# Recognizing a tryptophan-centred surface: a nanobody against an XRE family transcriptional regulator

A single tryptophan dominates the site studied here. It lies on a helix of the target, an XRE family transcriptional regulator (the sequence shown may be one domain of it), and much of the binder gathers around it. Regulators of this family typically bind DNA through a helix-turn-helix fold.

Target sequence: MNKNKLVSKMKWFGDRNEDLAEAIGISPQRFSAKLNGTGGAEFTMSEIRAIKIRYNLTAEEVDEIFFCE

The binder is a nanobody, a single antibody domain that reaches its target mainly through three loops, CDR1, CDR2 and CDR3.

Starting nanobody: QVQLVETGGGLVQAGGSLRLSCAASGSTSSINNIGWFRQAPGKEREFVATIRWSDDRTYYADSVKGRFTISRDNGKNMVYLQMHSLKPEDTAIYYCAALVPTPTGPDILEEYWGQGTQVTVSS

In silico complex, binder last:
């Protein structure tokens, strides 16, 4: 997962960690762990889908953010 | 419908300053935010800065924080990117972009893009 690209999208849409966490149905603490890879935490496919919908991400953007480094 | 026109690009020496302007027209009362992106040759387009229309809250990419300032003119649909301490790596086409709620899905934001303005920073 490319943290910088996700954070850039969040900044562009005006989301803080708590805003995106709420939108995808997880706690801010769980969101922060997934964003930073703490303890091997990763976003689930349903969470990635929710982010894709929220930011209207293209397939290329989903790949670049979540499946590339 | 929103139209965006960038001006103020040009050639500047490293360490110099430049101010970009973005004029927004059309249905501007519903704009969520306006910001700047840039694309250098051979690189992906990257986020630079944005300003939220409702409260003028600003966000910056880490690479420009402390050197660039985004602002808007109250009562006018003008957004500015003041650039200081310019480096050769800031050379890019700079695009103005807007996020605007859709009529059918107000929770869904659409992107509008300008045509871009070239900034070239010589060493």
């Amino acid at each position: 997962m490319n943290k910088n690209k996700l954070v850039s999208k969040m900044k562009w849409f005006g989301d803080r960690n708590e805003d995106l966490a709420e939108a995808i149905g997880i706690s801010p603490q769980r969101f922060s762990a997934k964003l930073n890879g703490t303890g091997g935490a990763e976003f689930t496919m349903s969470e990635i889908r929710a982010i894709k919908i929220r930011y209207n991400l293209t397939a290329e953007e989903v790949d670049e953010i979540f499946f590339c480094e | 419908q929103v139209q965006l026109v960038e001006t103020g690009g040009g050639l500047v020496q490293a360490g110099g300053s430049l101010r970009l302007s973005c004029a927004a027209s059309g249905s501007t009362s519903s704009i969520n935010n306006i910001g700047w992106f840039r694309q250098a040759p051979g690189k992906e387009r990257e986020f630079v800065a944005t300003i939220r229309w409702s409260d003028d809250r600003t966000y910056y990419a880490d690479s420009v924080k402390g050197r660039f300032t985004i602002s808007r003119d109250n009562g006018k649909n003008m957004v500015y990117l003041q650039m200081h301490s310019l480096k050769p790596e800031d050379t890019a086409i700079y695009y103005c972009a807007a996020l605007v709620p859709t009529p059918t899905g107000p929770d869904i934001l659409e992107e509008y893009w300008g045509q871009g303005t070239q900034v070239t920073v010589s060493s």

Residues are numbered sequentially along each chain. Every structure and every outcome below is computed by a structure prediction model, and none has been tested at the bench.

The tryptophan is the target's Trp12. Its helical neighbours Lys5, Ser8, Lys11 and Phe13 share the site, as does Glu64 on another stretch of helix, while Gly14, Asp15, Arg16 and Asn56 lie in loops. In the starting model, the binder's Phe37, Phe47, Thr50, Ala97 and Leu99 all rest against Trp12. The side chain of the binder's Asn33 hydrogen-bonds to the backbone of Trp12, and binder Glu111 also hydrogen-bonds to this residue. Leu99 and Leu109 of the binder cover Phe13. Around this largely nonpolar centre sit charged pairs: binder Glu44 with target Lys5, and binder Asp62 with target Lys11. Two like-charged approaches stand out as well, binder Glu44 near target Glu64 and binder Arg57 near target Arg16.

Each design below applies its mutations to the best design so far and is compared with it.

## 1. Threonine 102 to isoleucine, with glutamate 111 to threonine

Both mutations fall in CDR3. Together they give a design predicted to bind about as well as the starting nanobody, which remains the best design so far. Residue 102 has no lasting contact with the target, either as threonine or as isoleucine. At position 111, glutamate hydrogen-bonds to Trp12; threonine keeps a hydrogen bond there and also rests against the ring. Threonine is small and uncharged, which may let it sit closer to an aromatic surface, but the pair shows no net gain, and the contacts do not explain why.

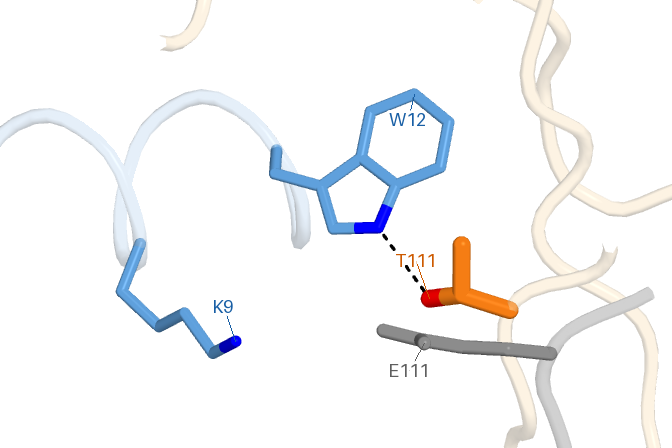
Close-up of glutamate 111 to threonine beside target residues Lys9 and Trp12, with the old side chain in gray, the new one in orange and the target's residues in blue. Dashes in these pictures mark polar contacts in a single prediction; the text follows the consensus of the predictions, so the two can differ.

## 2. Glycine 35 to proline

This CDR1 mutation is predicted to destabilize the complex severely, and the starting nanobody stays in place. Gly35 makes only slight contact with the target's Trp12, so little direct binding is at stake. With proline, the model no longer settles on a reliable arrangement of the two proteins, and no new contacts can be read. A likely reason is that proline adds bulk and rigidity where glycine had no side chain at all.

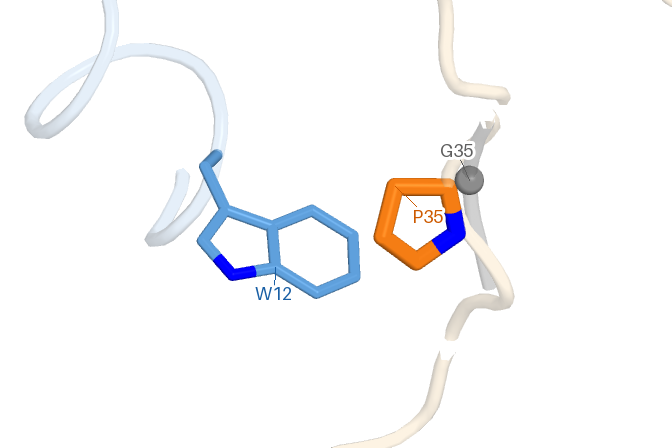
Close-up of glycine 35 to proline near target residue Trp12, with the variant laid onto the earlier design's pose.

## 3. Threonine 50 to phenylalanine

Position 50 is in CDR2, and phenylalanine there makes a far poorer predicted binder. The best design so far is unchanged. Thr50 rests directly against the target's Trp12. An aromatic partner for an aromatic ring sounds attractive, yet the complex can no longer be modelled with confidence. Phenylalanine is much larger than threonine, and the space beside Trp12 is probably too tight for it.

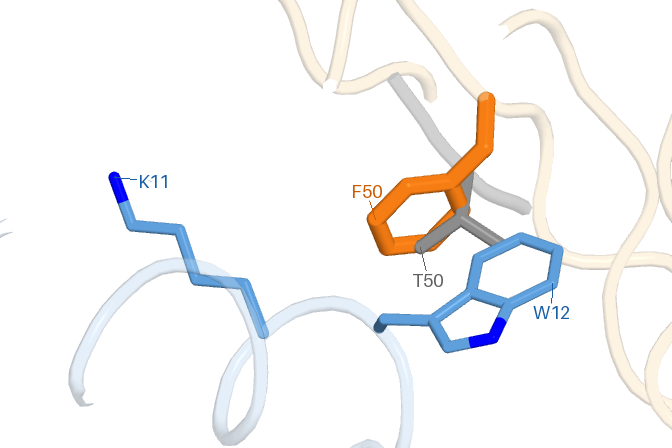
Close-up of threonine 50 to phenylalanine near target residues Lys11 and Trp12.

## 4. Leucine 99 to tryptophan

Here a CDR3 leucine becomes the largest of the natural side chains, and the design is predicted to bind far worse. It is set aside. Leu99 touches both Trp12 and Phe13 of the target, filling the space between binder and helix. The tryptophan variant has no dependable predicted placement, so its contacts are unknown. The added size is the simplest suspect: a nonpolar residue suits this spot, but perhaps not one this big.

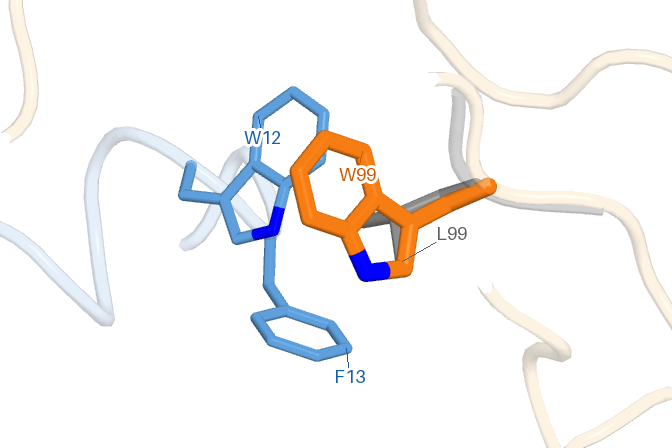
Close-up of leucine 99 to tryptophan near target residues Trp12 and Phe13, with the variant laid onto the earlier design's pose.

## 5. Threonine 50 to leucine

Leucine in this CDR2 position is predicted to weaken binding greatly, and the starting nanobody is still the best design so far. The residue replaced is again the threonine that lies against the target's Trp12. Leucine is nonpolar and has no ring, yet the model loses its confident view of the complex just as it does with phenylalanine. What the two replacements share is greater size, which points to limited room.

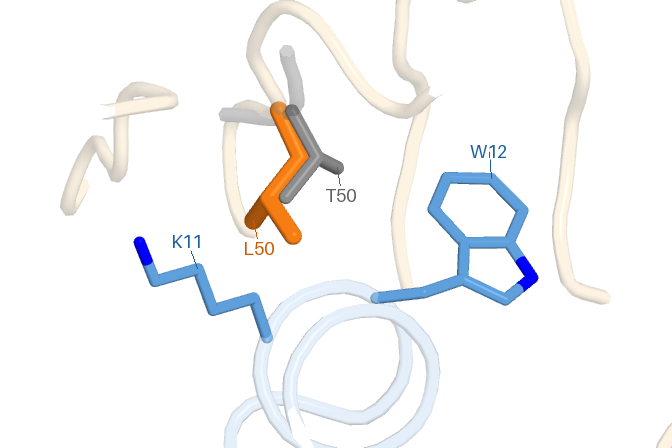
Close-up of threonine 50 to leucine near target residues Lys11 and Trp12.

## 6. Asparagine 33 to methionine

This mutation in CDR1 gives a better predicted binder, and it becomes the best design so far. The asparagine side chain hydrogen-bonds to the backbone of the target's Trp12. Methionine gives up that bond and instead lies against Phe13 and Gly14. Its longer, nonpolar side chain probably suits the greasy face of Phe13 well enough to repay the lost hydrogen bond.

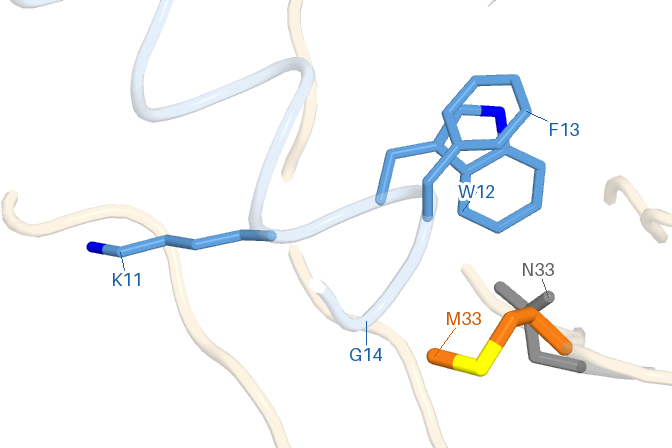
Close-up of asparagine 33 to methionine near target residues Lys11, Trp12, Phe13 and Gly14.

## 7. Arginine 52 to glutamine, with glutamate 111 to glycine

One mutation is in CDR2 and the other in CDR3. The combination is predicted to bind far worse, so the design carrying Met33 is kept. Before the change, the side chain of Arg52 hydrogen-bonds to the backbone of the target's Gly14, and Glu111 hydrogen-bonds to Trp12. Afterwards no trustworthy pose remains. Glycine has no side chain with which to replace the glutamate's bond, and glutamine is shorter than arginine, but this design cannot say which change does the harm.

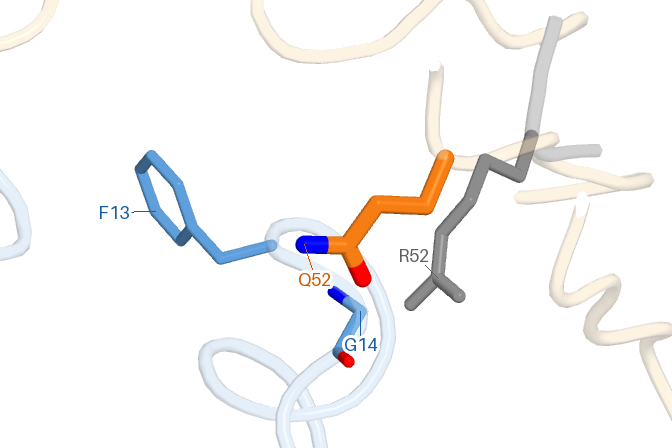
Close-up of arginine 52 to glutamine near target residues Phe13 and Gly14.

## 8. Leucine 99 to isoleucine, with leucine 109 to tyrosine

Both positions are in CDR3, and the double mutant is a poorer predicted binder than the best design so far, which is retained. The listed contacts hardly move. Isoleucine 99 still touches the target's Trp12 and Phe13, as leucine did, and tyrosine 109 still covers Phe13. The loss may therefore lie in how well the new shapes fit, since isoleucine branches closer to the backbone than leucine, but the contacts do not settle the matter.

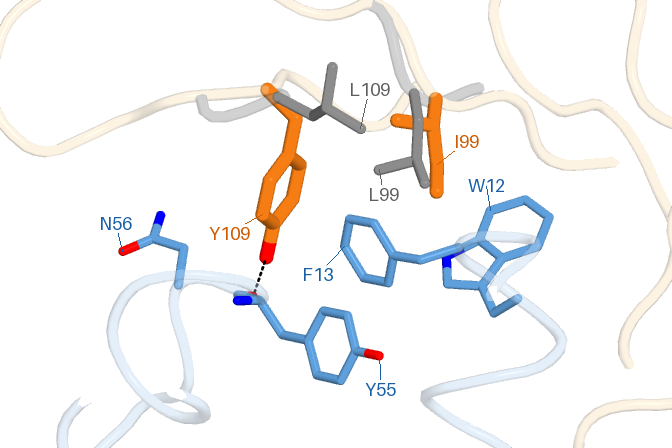
Close-up of leucine 99 to isoleucine and leucine 109 to tyrosine near target residues Trp12, Phe13, Tyr55 and Asn56.

## 9. Leucine 109 to phenylalanine

With phenylalanine at this CDR3 position, predicted binding is essentially unchanged, and the Met33 design stays the best so far. Leucine and phenylalanine both rest on the target's Phe13. Both are nonpolar, and this part of the surface seems able to accept an aromatic ring as readily as a branched chain.

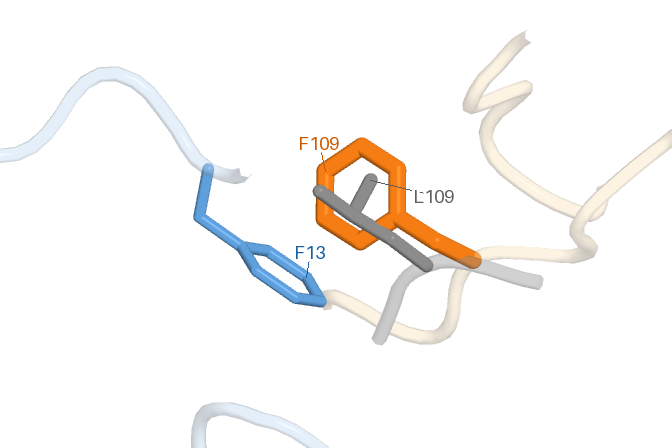
Close-up of leucine 109 to phenylalanine near target residue Phe13.

## 10. Tyrosine 59 to arginine

This CDR2 mutation is predicted to destabilize the complex strongly, and it is not kept. Tyr59 lies against the target's Lys11 and Gly14, and its side chain hydrogen-bonds to the backbone of Gly14. Arginine still touches Lys11 but loses Gly14 and comes close to Arg16. Elsewhere, the binder's Met33 shifts from Phe13 and Gly14 onto Trp12. The likeliest fault is charge: a positive side chain is placed among the target's own positive residues.

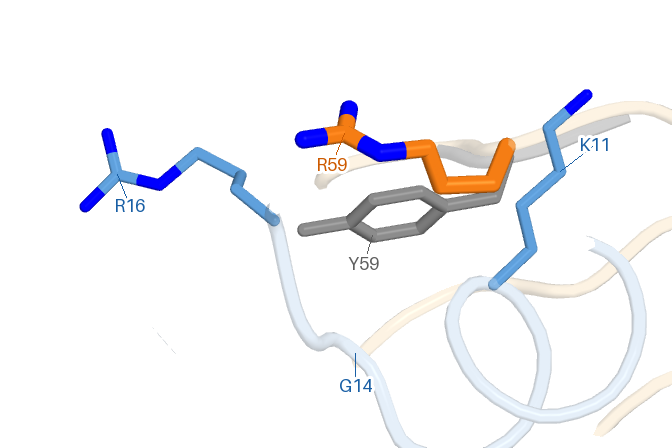
Close-up of tyrosine 59 to arginine near target residues Lys11, Gly14 and Arg16.

## 11. Threonine 50 to isoleucine

Isoleucine at position 50 of CDR2 is a far poorer predicted binder, and the best design so far does not change. It is the closest in shape to threonine of the replacements seen here, since both branch next to the backbone. Even so, the contact of Thr50 with the target's Trp12 is not replaced by anything the model can place with confidence. Isoleucine is only modestly larger, so the tolerance at this point appears to be very small.

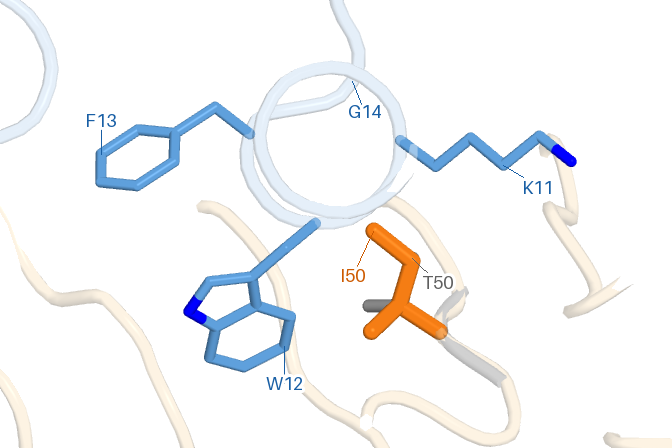
Close-up of threonine 50 to isoleucine near target residues Lys11, Trp12, Phe13 and Gly14, with the variant laid onto the earlier design's pose.

## 12. Leucine 109 to tyrosine

Taken alone, this CDR3 mutation leaves predicted binding about where it was, and the Met33 design is retained. Tyrosine rests on the target's Phe13 just as leucine does, and its ring probably supplies enough nonpolar surface to make up for the added hydroxyl. The result also sheds light on design 8, where the same mutation accompanies leucine 99 to isoleucine: the loss there more likely comes from position 99.

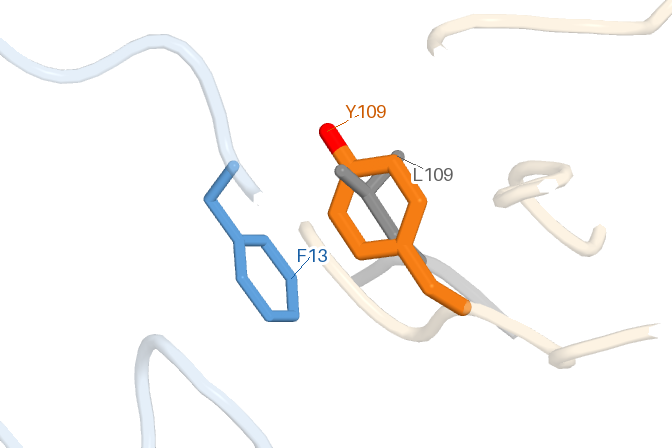
Close-up of leucine 109 to tyrosine near target residue Phe13.

## 13. Arginine 52 to glutamate, with alanine 98 to leucine

The first mutation is in CDR2, the second in CDR3, and together they are predicted to bind far worse. The best design so far stands. Arg52 hydrogen-bonds through its side chain to the backbone of the target's Gly14, while Ala98 only grazes Trp12. The variant yields no reliable pose. Reversing the charge at 52 and adding bulk at 98 are both plausible causes, and they cannot be separated here.

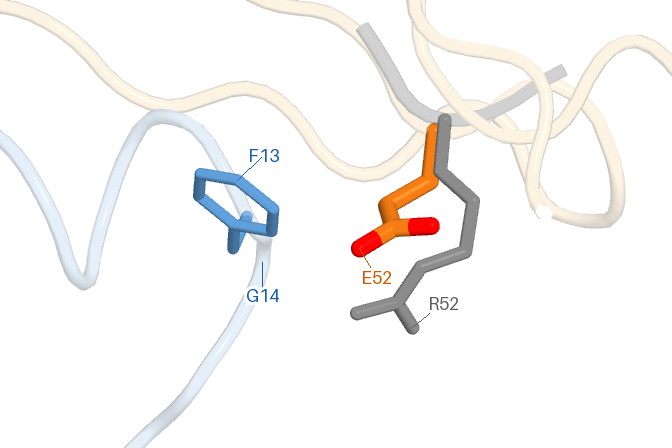
Close-up of arginine 52 to glutamate near target residues Phe13 and Gly14, with the variant laid onto the earlier design's pose.

## 14. Arginine 52 to glycine

On its own, removing this CDR2 side chain gives a poorer predicted binder, though not a drastically poorer one. The mutation is dropped. The hydrogen bond from the arginine side chain to the backbone of the target's Gly14 disappears, and glycine makes no lasting contact in its place. Losing that bond is a reasonable explanation for the decline.

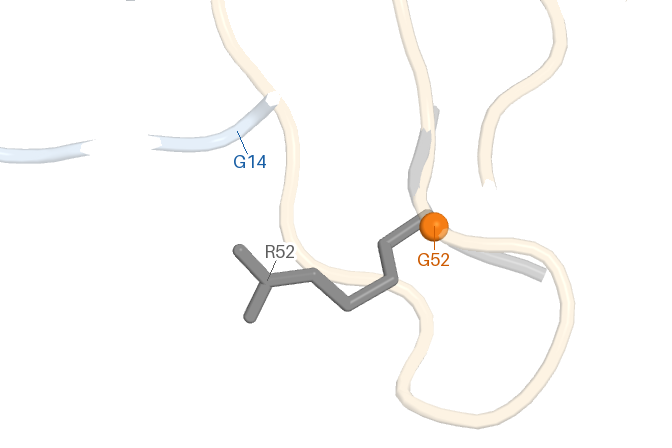
Close-up of arginine 52 to glycine near target residue Gly14.

## 15. Arginine 57 to glutamine

This CDR2 mutation produces no real change in predicted binding, so the Met33 design remains the reference. Arg57 sits near the target's Arg16, two positive charges facing each other. Glutamine is neutral and removes the clash, but makes no lasting contact of its own. The repulsion was perhaps mild, so that relieving it without adding an attraction gains little.

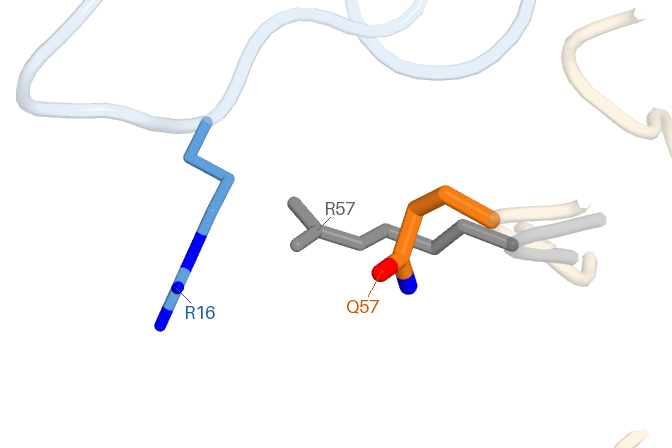
Close-up of arginine 57 to glutamine near target residue Arg16.

## 16. Threonine 50 to tyrosine

Tyrosine in CDR2 at position 50 is predicted to bind far worse, and the design is discarded. Like threonine, tyrosine carries a hydroxyl group, but it sets that group on a large ring. The contact between Thr50 and the target's Trp12 gives way to a complex the model cannot place with confidence. Keeping a hydroxyl evidently does not rescue the position, which again suggests that size is the obstacle.

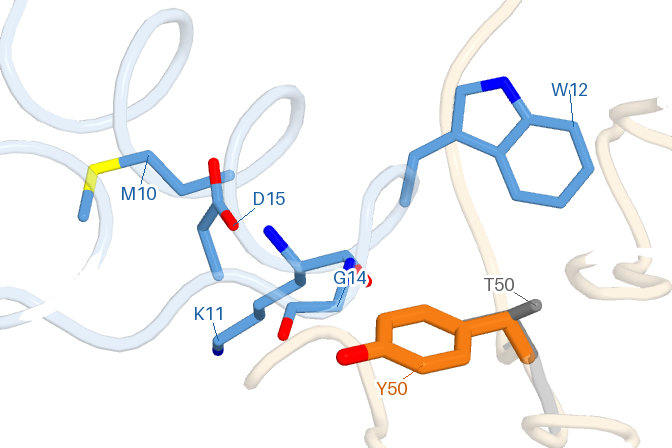
Close-up of threonine 50 to tyrosine near target residues Met10, Lys11, Trp12, Gly14 and Asp15, with the variant laid onto the earlier design's pose.

## 17. Glutamate 111 to threonine

Made alone in CDR3, this mutation is predicted to stabilize the complex, and the design, with Met33 and Thr111, becomes the best so far. Threonine retains a hydrogen bond to the target's Trp12 and adds contact with its ring, and the binder's Met33 now reaches Trp12 too. A small, uncharged side chain probably sits more comfortably against an aromatic ring than glutamate does. In design 1 the same mutation brought no gain, but there it came with isoleucine 102 and without Met33; which difference matters is unresolved.

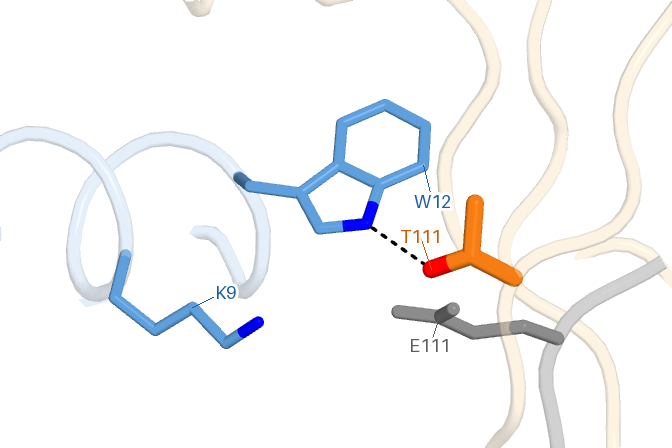
Close-up of glutamate 111 to threonine near target residues Lys9 and Trp12.

## 18. Glycine 35 to phenylalanine, with threonine 111 to serine

These mutations, in CDR1 and CDR3, combine into a far poorer predicted binder, and the design with Met33 and Thr111 is kept. Gly35 has only a faint contact with the target's Trp12, whereas Thr111 both hydrogen-bonds to it and rests against it. No dependable pose survives the change. Serine is a mild substitute for threonine, so the large ring at 35 is the more likely problem, but the two effects are not isolated.

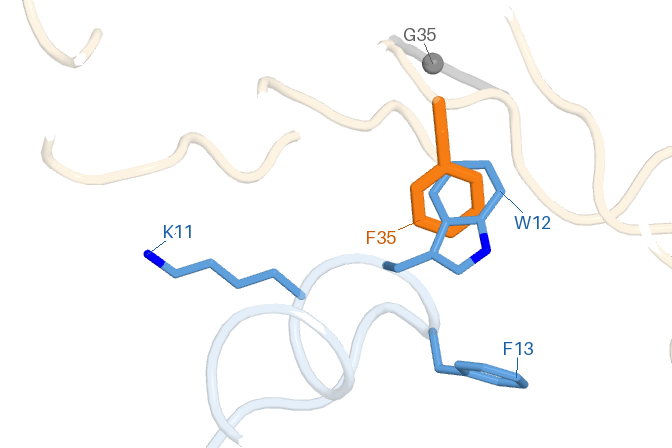
Close-up of glycine 35 to phenylalanine near target residues Lys11, Trp12 and Phe13, with the variant laid onto the earlier design's pose.

## 19. Arginine 57 to aspartate, with tyrosine 59 to phenylalanine

Both mutations are in CDR2, and the pair is a better predicted binder, replacing the previous best design. Arginine 57 faces the target's Arg16 with a like charge; aspartate forms a salt bridge with it. Phenylalanine 59 gives up the tyrosine's hydrogen bond to the backbone of Gly14, keeps its contact with Lys11 and Gly14, and also touches Arg16. The backbone of the binder's Thr58 gains a hydrogen bond to Arg16. The new opposite charge is a natural explanation, but the share owed to each mutation is unknown.

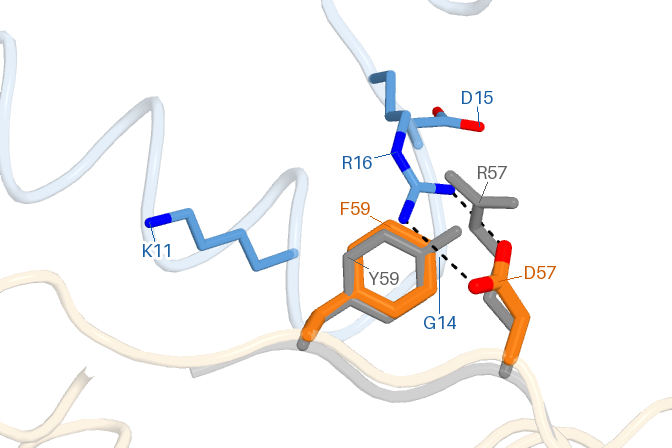
Close-up of tyrosine 59 to phenylalanine and arginine 57 to aspartate near target residues Lys11, Gly14, Asp15 and Arg16.

## The resulting nanobody

The overall best is the last design described, which carries Met33, Asp57, Phe59 and Thr111. It is predicted to bind far better than the starting nanobody, and its interface is modelled with confidence.

Final nanobody: QVQLVETGGGLVQAGGSLRLSCAASGSTSSINMIGWFRQAPGKEREFVATIRWSDDDTFYADSVKGRFTISRDNGKNMVYLQMHSLKPEDTAIYYCAALVPTPTGPDILETYWGQGTQVTVSS

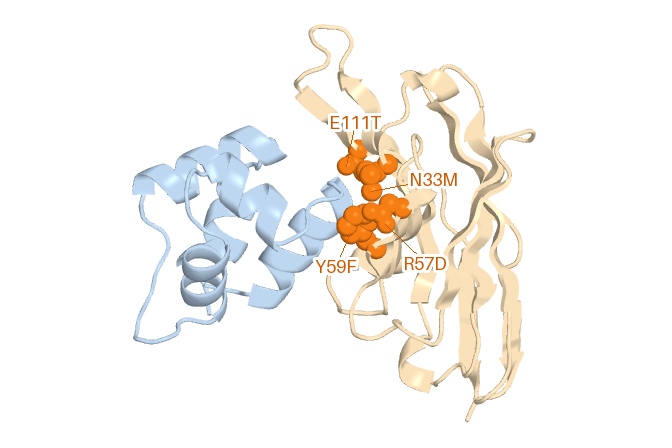
The whole final complex, with the target in pale blue, the binder in pale orange and the side chains that differ from the start shown as orange spheres.

## What this target wants from a binder

The predictions favor a close, mostly nonpolar cover over the target's Trp12 and Phe13, with charged and polar contacts around it. In the final model, the binder's Phe37, Phe47, Thr50, Ala97 and Leu99 all lie against Trp12. Phe37, Phe47 and Ala97 were never varied, so their importance is inferred from contact alone.

Position 50 calls for a small side chain. Threonine is the only residue seen to work there; isoleucine, leucine, phenylalanine and tyrosine are all predicted to be far worse. Position 35 is best left as glycine: proline fails badly alone, and phenylalanine fails in a pair. Position 99 favors leucine, since tryptophan is much worse and isoleucine is the probable weak point of its pair. Position 109 is more forgiving, with leucine, phenylalanine and tyrosine about equal on Phe13.

Position 33 favors a flexible nonpolar side chain such as methionine over asparagine. Position 111 favors threonine over glutamate once Met33 is present, pairing a hydrogen bond with contact to Trp12.

Near the loop, position 52 should keep its arginine, whose side chain hydrogen-bonds to the backbone of Gly14; glycine there is worse, and the glutamine and glutamate variants fail only in combinations. Charge should complement the target's positive residues. Arginine at 59 is strongly disfavored, while aspartate at 57 with phenylalanine at 59 is favored as a pair. Neutral glutamine at 57 changes little, which hints that an attractive partner for Arg16 matters more than the mere absence of repulsion. The pairings of Glu44 with Lys5 and Asp62 with Lys11 fit the same pattern, though neither was tested.

The main things to avoid are extra bulk beside Trp12 at positions 35, 50 and 99, and added positive charge near Lys11 and Arg16.